# Shaping a minibinder for a helix-turn-helix protein

The target is a helix-turn-helix conjugative transposon-like domain-containing protein from Bacillota. Its sequence, which may be one domain of the protein, is: MNKQNVLPFPIIVLAVQGDVMAMNQILKHFEHYMIKLSQKTLFDEFGNPYIHVEPEIKRTLETKLIMAILNFELI

The site is a largely helical surface of aromatic and aliphatic side chains, bordered by lysines and a C-terminal loop. All structures and binding effects described here are computed, not measured.

The starting design is an 80-residue minibinder: NEKFLKSLKDFFEEAGSEDEVDLAELGIEYVKAKESGDEETARKLLEEIRKLMEELEKSDPDGVELFRTFFDLIVEQYEQ

Computed backbone of the complex, before any changes:
Amino acid sequence: MNKQNVLPFPIIVLAVQGDVMAMNQILKHFEHYMIKLSQKTLFDEFGNPYIHVEPEIKRTLETKLIMAILNFELI
Amino acid sequence: NEKFLKSLKDFFEEAGSEDEVDLAELGIEYVKAKESGDEETARKLLEEIRKLMEELEKSDPDGVELFRTFFDLIVEQYEQ
Repeated sequence: MNKQNVLPFPIIVLAVQGDVMAMNQILKHFEHYMIKLSQKTLFDEFGNPYIHVEPEIKRTLETKLIMAILNFELI
Repeated sequence: NEKFLKSLKDFFEEAGSEDEVDLAELGIEYVKAKESGDEETARKLLEEIRKLMEELEKSDPDGVELFRTFFDLIVEQYEQ
């Protein structure tokens, strides 16, 4: 099934120019991806697995994505 | 846009997404080839990039979407 939540070009343009609302929209669009990338499987004292999101990793990924977008040049 | 692709490569490295690091590296080489006027190399790299994206769509559709979102714009800038 085709996803219909494609980022609109005008939002990308605004984010590249530093618009905070547009940047937050892009971050929200990819948030599930960054959460997935930040997850680790840990084990409790009984050896049972559980999923833990590492907030420091998620924040680092958000920062790097923001920096990448601010480096994007529309010509 | 080489700086952008290097920044995106850094994102994928932090994420541990090794195949998407390869995508970003191919993208960097594509931009270099286009800027140097090496159209044959650029064409081959674009073909490699699209093939790799198709393969990775099965295992990491989100990572491919992130790369494609910006890379398609880069290609349009050079191919128009």

Its helix 1 lies along the target helix bearing Leu61, Lys64 and Ala68, while its helix 4 crosses target Phe30, Tyr33 and Phe72. Each trial mutates the parent, meaning the best design so far, and is compared with it. Residues belong to the binder unless marked as the target's.

## Around target Phe72 and Phe30

What happens with aspartate in place of Phe4, valine in place of Phe12 and tyrosine in place of Ile74? Predicted binding is weaker, so the parent stays. Asp4 gains a hydrogen bond to the backbone of target Glu73 but loses target Ala68. Val12 does not reach target Tyr33, and Tyr74 only grazes target Phe72. The new polar contact probably cannot repay so much lost nonpolar packing.

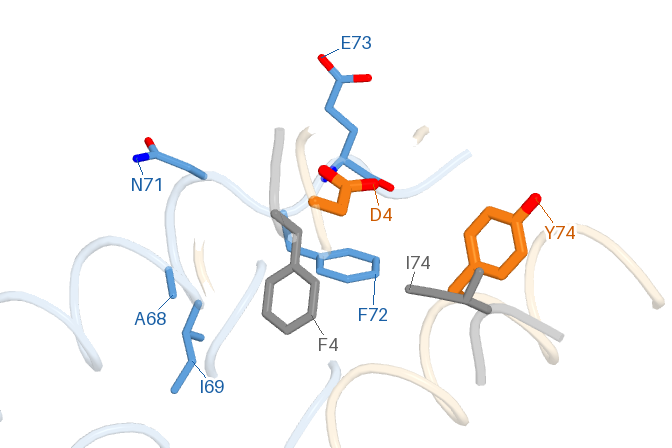
Aspartate replaces Phe4 and tyrosine replaces Ile74 near target Ala68, Phe72 and Glu73, with old side chains gray, new ones orange and target residues blue. In every panel, a dashed line is a polar contact in that particular model; only those that persist from model to model count as bonds in the text.

How does the design fare with isoleucine in place of Leu73 and phenylalanine in place of Tyr78? The pair is predicted to boost binding, and both mutations are carried forward. Ile73 meets the same target residues as leucine, Phe9, Ile12 and Phe72, while neither ring at position 78 makes steady contact. Nearby Gln77 gains packing against target Leu74 and a hydrogen bond to the backbone of target Ile75, so the end of helix 4 may sit more snugly.

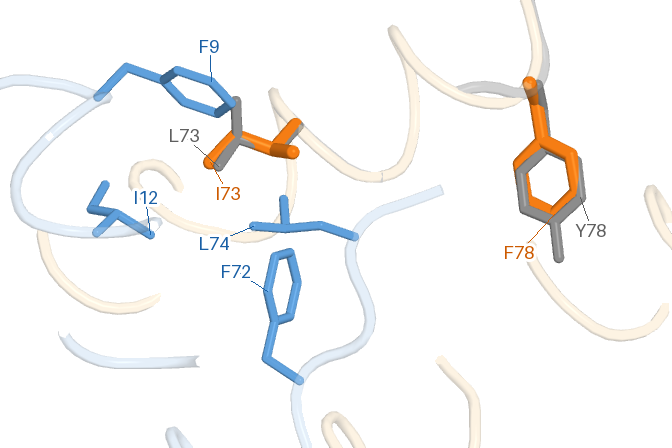
Isoleucine replaces Leu73 and phenylalanine replaces Tyr78, shown with target Phe9, Ile12, Phe72 and Leu74.

What about phenylalanine in place of Glu65 and tyrosine in place of Leu66? This is a far poorer predicted binder and is dropped. Phe65 reaches target Gln4 and Asn5 but gives up the hydrogen bond to target His29. Tyr66 adds contact with target Tyr33, which loses its hydrogen bond to binder Asp60. The rings may be disrupting a polar arrangement worth more than the surface they add.

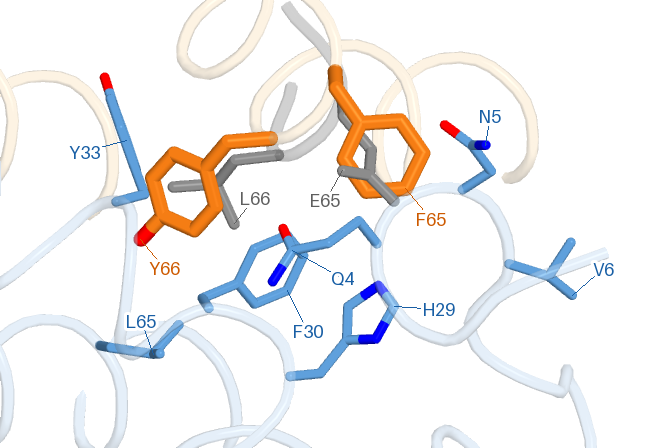
Phenylalanine replaces Glu65 and tyrosine replaces Leu66 near target His29, Phe30 and Tyr33.

## Helix 1 and the target's C-terminal stretch

What follows from leucine in place of Phe4 and tyrosine in place of Asp10? They are expected to hurt badly, and neither is kept. Leu4 still rests on target Ala68 and Phe72, and Tyr10, like the aspartate, only brushes target Lys64. Elsewhere, Asn1 loses target Glu73 and Leu66 loses target Leu65. Keeping the same neighbors at a mutated position does not guarantee the same overall fit.

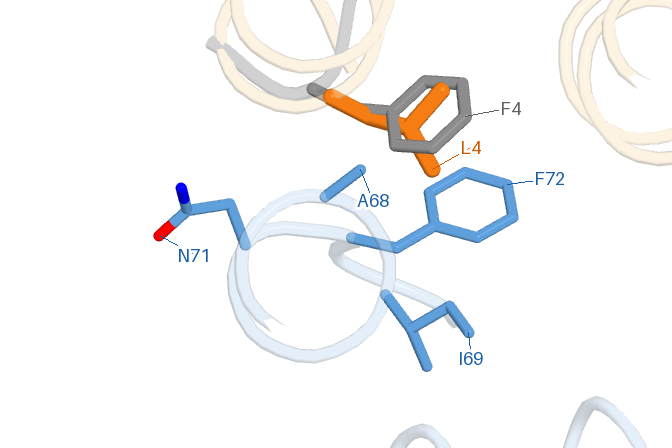
Leucine replaces Phe4 beside target Ala68 and Phe72.

How do valine in place of Glu14 and aspartate in place of Glu76 affect the design? Predicted binding is about the same, and the parent is retained. Val14 covers target Thr60, Leu61 and Lys64 as glutamate does, and position 76 has no steady contact either way. This suggests that position 14 works through its carbon atoms and needs no charge.

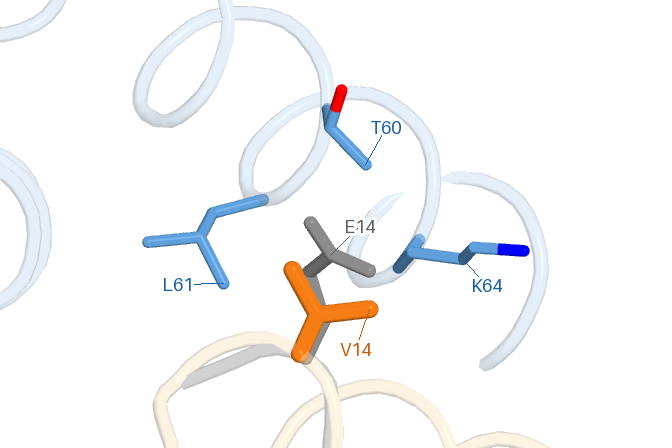
Valine replaces Glu14 against target Thr60, Leu61 and Lys64.

What comes of asparagine in place of Asp60 and valine in place of Gln77? The pair is predicted to diminish binding and is set aside. Asn60 loses the hydrogen bond to target Tyr33. Val77 still touches target Ile75, but it leaves target Leu74 and cannot make glutamine's hydrogen bonds to the target backbone at Glu73 and Ile75. Either mutation could account for the decline.

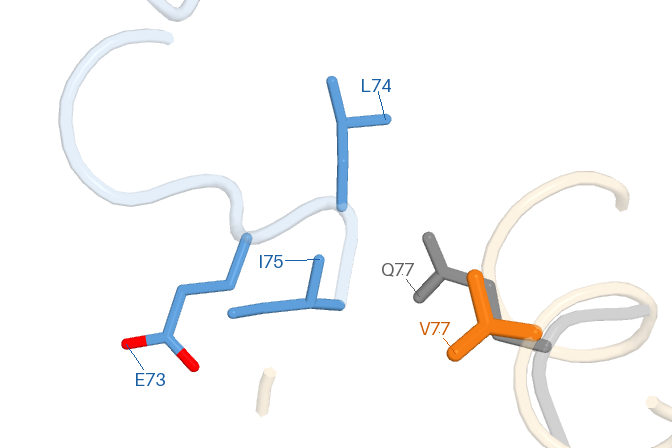
Valine replaces Gln77 beside target Glu73, Leu74 and Ile75.

What if helix 1 carries methionine in place of Phe4, valine in place of Phe12 and valine in place of Ala15? Predicted binding is much weaker, so the parent stands. Met4 adds target Asn71 to its neighbors and Val15 adds target Leu61, while Val12 makes no steady contact. Leu66, however, loses target Leu65. A flexible chain may substitute poorly for a flat ring, and the β-branched valines may destabilize the helix.

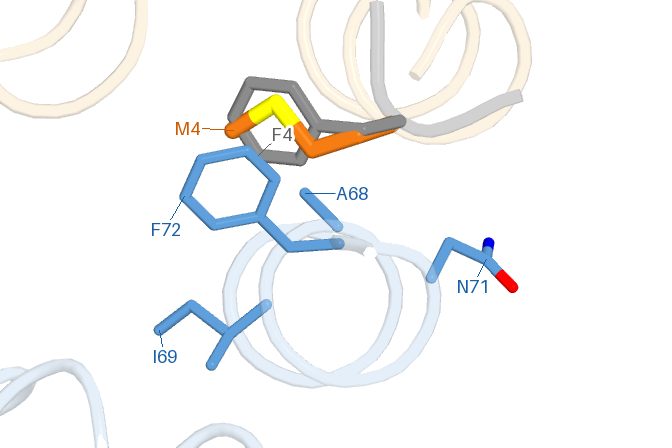
Methionine replaces Phe4 near target Ala68, Asn71 and Phe72.

Where do asparagine in place of Glu14 and leucine in place of Phe70 lead? The variant is far inferior by the score and is discarded. Asn14 keeps target Thr60 but loses target Leu61 and Lys64, and Leu70 trades target Ile69 for Ile12 while staying on target Phe72. Both mutations plausibly thin the nonpolar packing, though their effects cannot be separated.

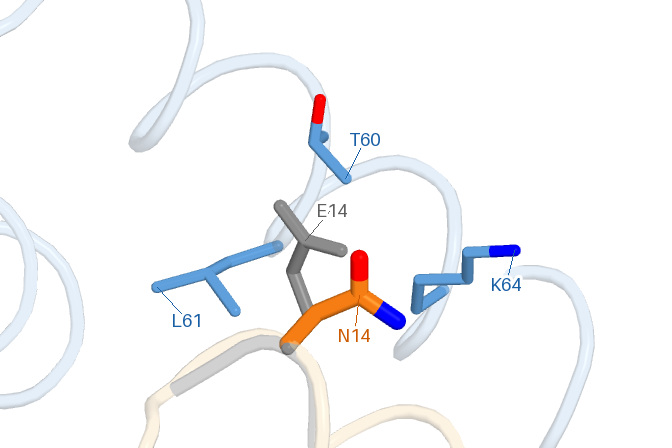
Asparagine replaces Glu14 near target Thr60, Leu61 and Lys64.

What is the effect of isoleucine in place of Phe4 and arginine in place of Gln77? They are expected to hurt, and the parent is unchanged. Ile4 keeps target Ala68 and Phe72, although Asn1 loses its hydrogen bond to the target loop. Arg77 still bonds to the backbone of target Glu73 but lets go of target Ile75, so the loop seems less well held.

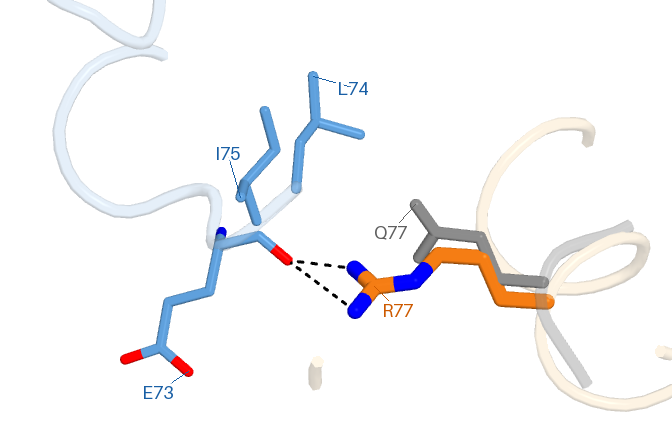
Arginine replaces Gln77 beside target Glu73, Leu74 and Ile75.

## Across helices 1 and 4

How does leucine in place of Phe4 do alongside phenylalanine in place of Leu66? The combination is predicted to diminish binding sharply and is not kept. Phe66 adds target Tyr33, and Thr69 and Phe70 gain target Phe30. Leu4 retains the ring's partners, but Asn1 and Lys3 lose target Glu73 and Asn71, respectively. Extra bulk on helix 4, a smaller side chain on helix 1, or both may shift how the binder sits.

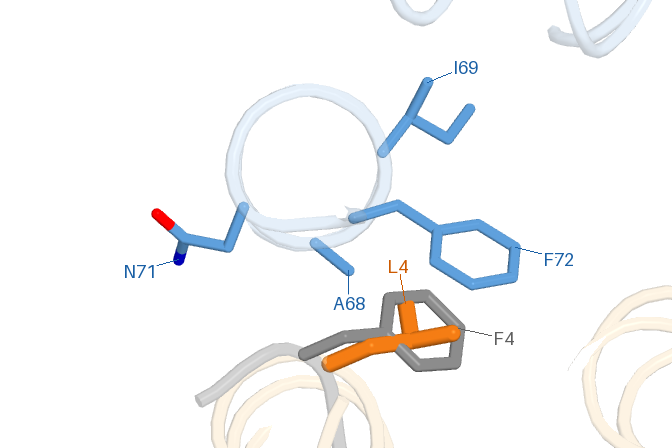
Leucine replaces Phe4 near target Ala68, Asn71 and Phe72.

What happens with serine in place of Asn1, valine in place of Glu14 and lysine in place of Ile74? Predicted binding is stronger, and this design becomes the parent. Ser1 hardly reaches target Glu73, but Lys74 now bonds to that residue's backbone while lying against target Phe72. Lysine suits such a spot, with a carbon chain for the ring and an amine for the backbone. Phe70 also gains target Ile12. Val14 keeps its contacts and made little difference in its earlier pairing, so the other mutations are the likelier contributors.

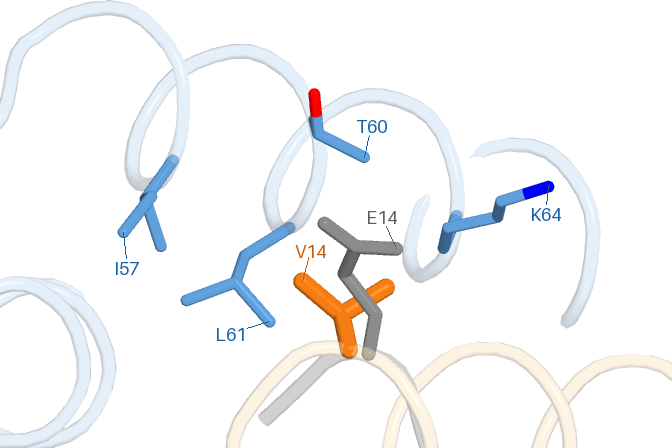
Valine replaces Glu14 among target Ile57, Thr60, Leu61 and Lys64.

What about phenylalanine in place of both Leu66 and Gln77? The result is a poorer predicted binder and is dropped. Phe77 lies against target Leu74 and Ile75 but forfeits the hydrogen bond to the backbone of target Glu73. Phe66 again reaches target Tyr33, while Glu65 loses target His29 and Phe30. Added aromatic surface appears to come at the expense of polar contacts.

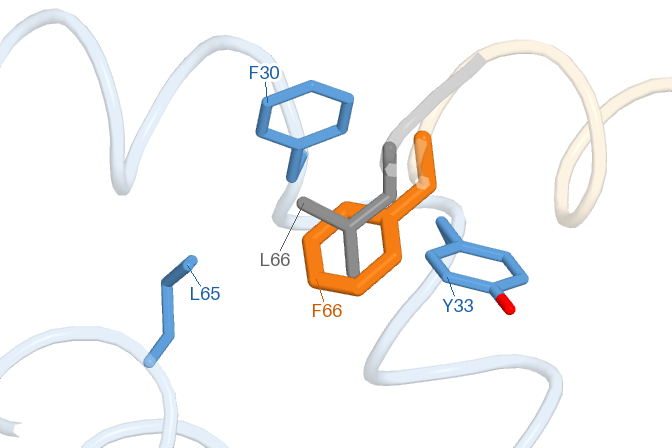
Phenylalanine replaces Leu66 among target Phe30, Tyr33 and Leu65.

## Near target Asn71, and back in helix 3

How does the design respond to alanine in place of Ser7 and valine in place of Ile49? Predicted binding hardly moves, and the parent stays. Ala7 keeps target Ala68 but loses the hydrogen bond to target Asn71, while position 49 has no steady contact. That hydrogen bond seems dispensable, or alanine's preference for helices may offset its loss.

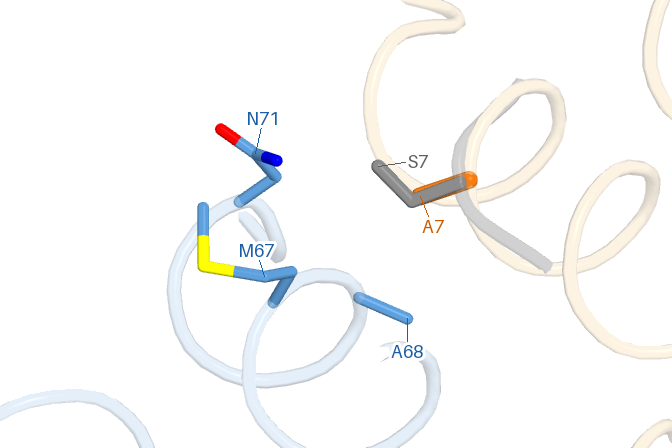
Alanine replaces Ser7 near target Met67, Ala68 and Asn71.

What do tyrosine in place of Leu45, lysine in place of Glu48 and alanine in place of Lys51 do? The variant is about level by the score and is not adopted. None of these helix 3 positions steadily touches the target, before or after. A salt bridge appears between Asp10 and target Lys64, and Phe4 gains target Asn71, with no evident net benefit.

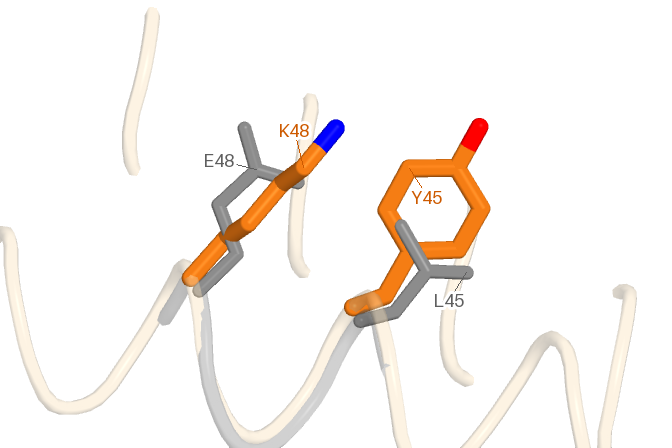
Tyrosine replaces Leu45 and lysine replaces Glu48, with no target residue close enough to be drawn.

## The contact helices and their supporting positions

What results from leucine in place of Phe4 and proline in place of Ser7? Predicted binding is far weaker, and neither is carried forward. Leu4 leaves target Ala68 and Phe72 for target Glu73, and Pro7 lacks the hydrogen bond to target Asn71. Proline has no backbone amide hydrogen to give a helix, so it may distort helix 1, which would explain why Leu4 is displaced here and not in earlier trials.

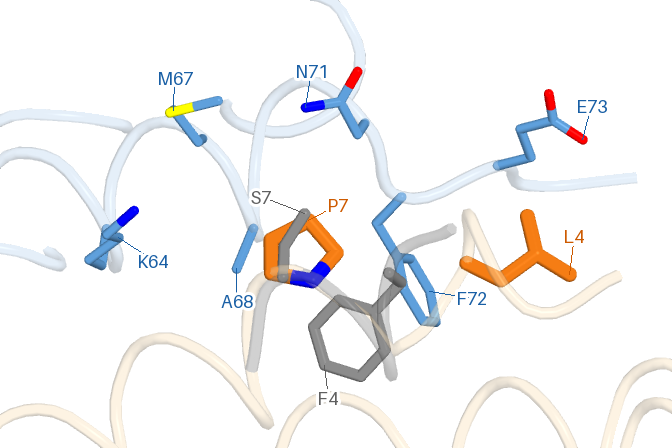
Leucine replaces Phe4 and proline replaces Ser7 near target Ala68, Asn71, Phe72 and Glu73.

How do serine in place of Asp60, proline in place of Asp62 and glutamate in place of Phe70 fare? They are expected to hurt, so the parent remains. Position 60 still only skims target Tyr33, and Pro62 loses the salt bridge to target Lys36. Glu70 leaves target Ile12 and Ile69 and bonds to the backbone of target Glu73, close to that residue's own negative charge. Lys74 loses its hold on the loop as well. An acid looks ill suited to position 70, though it is not tested alone.

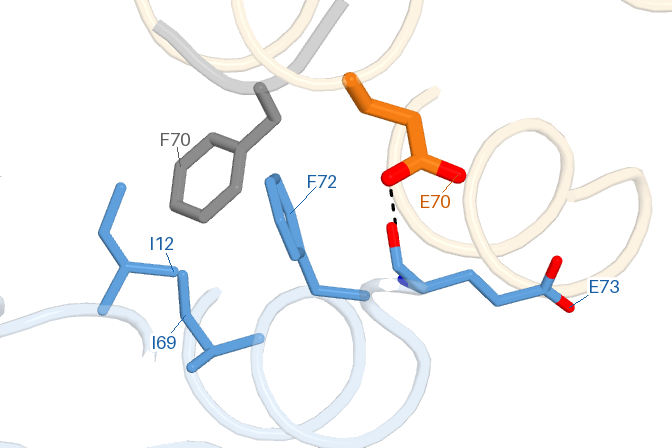
Glutamate replaces Phe70 near target Ile12, Ile69, Phe72 and Glu73.

What if the binder has isoleucine in place of Phe4 and phenylalanine in place of Leu8? It is a much poorer predicted binder and is set aside. Ile4 keeps only target Phe72, while Phe8 takes over target Ala68. Phe70 loses target Ile12, and Lys74 loses its hydrogen bond to the loop. A ring one turn along the helix apparently does not stand in for one at position 4.

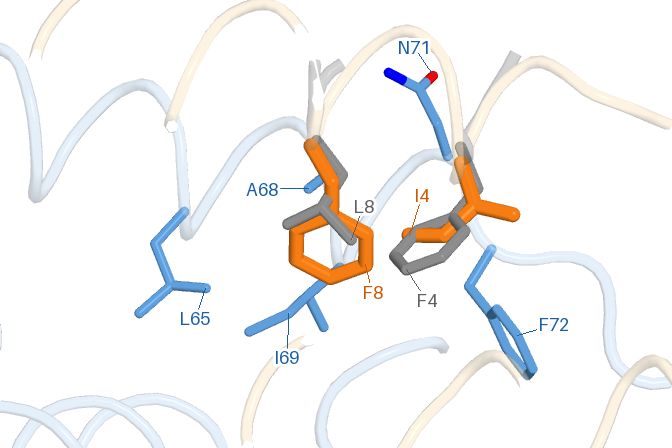
Isoleucine replaces Phe4 and phenylalanine replaces Leu8 near target Leu65, Ala68 and Phe72.

What comes of phenylalanine in place of Leu5 and tyrosine in place of Leu45? The pair is expected to help, and both are kept. Neither position makes steady contact with the target, so the contacts do not explain the gain. Tyr45 appeared earlier in a neutral combination, which hints at Phe5 or the pairing, perhaps acting through the binder's own fold.

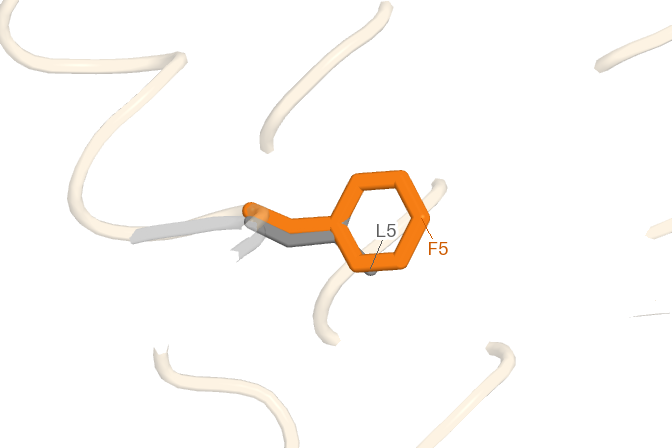
Phenylalanine replaces Leu5, with no target residue close enough to be drawn.

## The whole interface

The best design carries Ser1, Phe5, Val14, Tyr45, Ile73, Lys74 and Phe78. Its predicted binding is far stronger than the starting design's, and its interface is modelled with confidence. Its sequence is: SEKFFKSLKDFFEVAGSEDEVDLAELGIEYVKAKESGDEETARKYLEEIRKLMEELEKSDPDGVELFRTFFDIKVEQFEQ

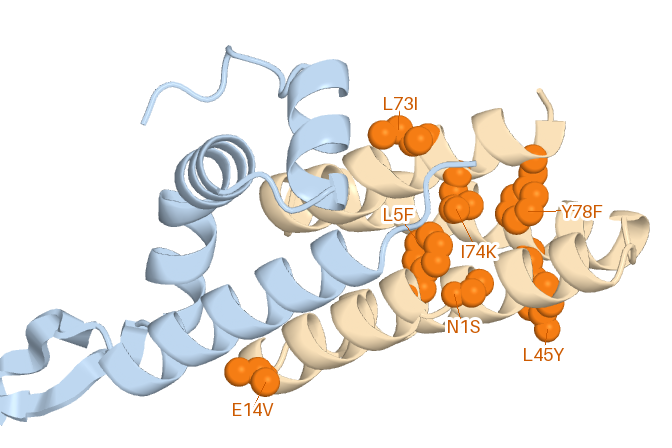
The final complex shows the target in pale blue and the binder in pale orange, with side chains that differ from the start as orange spheres.

The predictions favor a nonpolar face spread over helices 1 and 4. On helix 1, they favor Phe4 against target Ala68 and Phe72: every variant replacing it is a poorer predicted binder, although each carries other mutations too. Phe11, never varied, sits among target Tyr33, Met34, Leu37, Leu61, Lys64 and Leu65. Position 14 accepts valine or glutamate, both of which reach target Leu61 and Lys64. On helix 4, the favored set is Leu66 against target Phe30 and Leu65, Phe70 against target Ile12, Ile69 and Phe72, and an aliphatic residue such as Ile73 beside target Phe9.

Around that face, the predictions favor polar side chains with partners: Asp60 with target Tyr33, Asp62 with target Lys36, Glu65 with target His29, and Lys74 with the backbone of target Glu73. Variants replacing Gln77 also fare worse, though it makes no steady contact in the final model.

Judging from mutations made in combination, the predictions disfavor aromatic rings at position 66, leucine or an acid at position 70, proline within helix 1, and extra contact area bought by giving up the hydrogen bonds to target His29, Tyr33 or the C-terminal loop.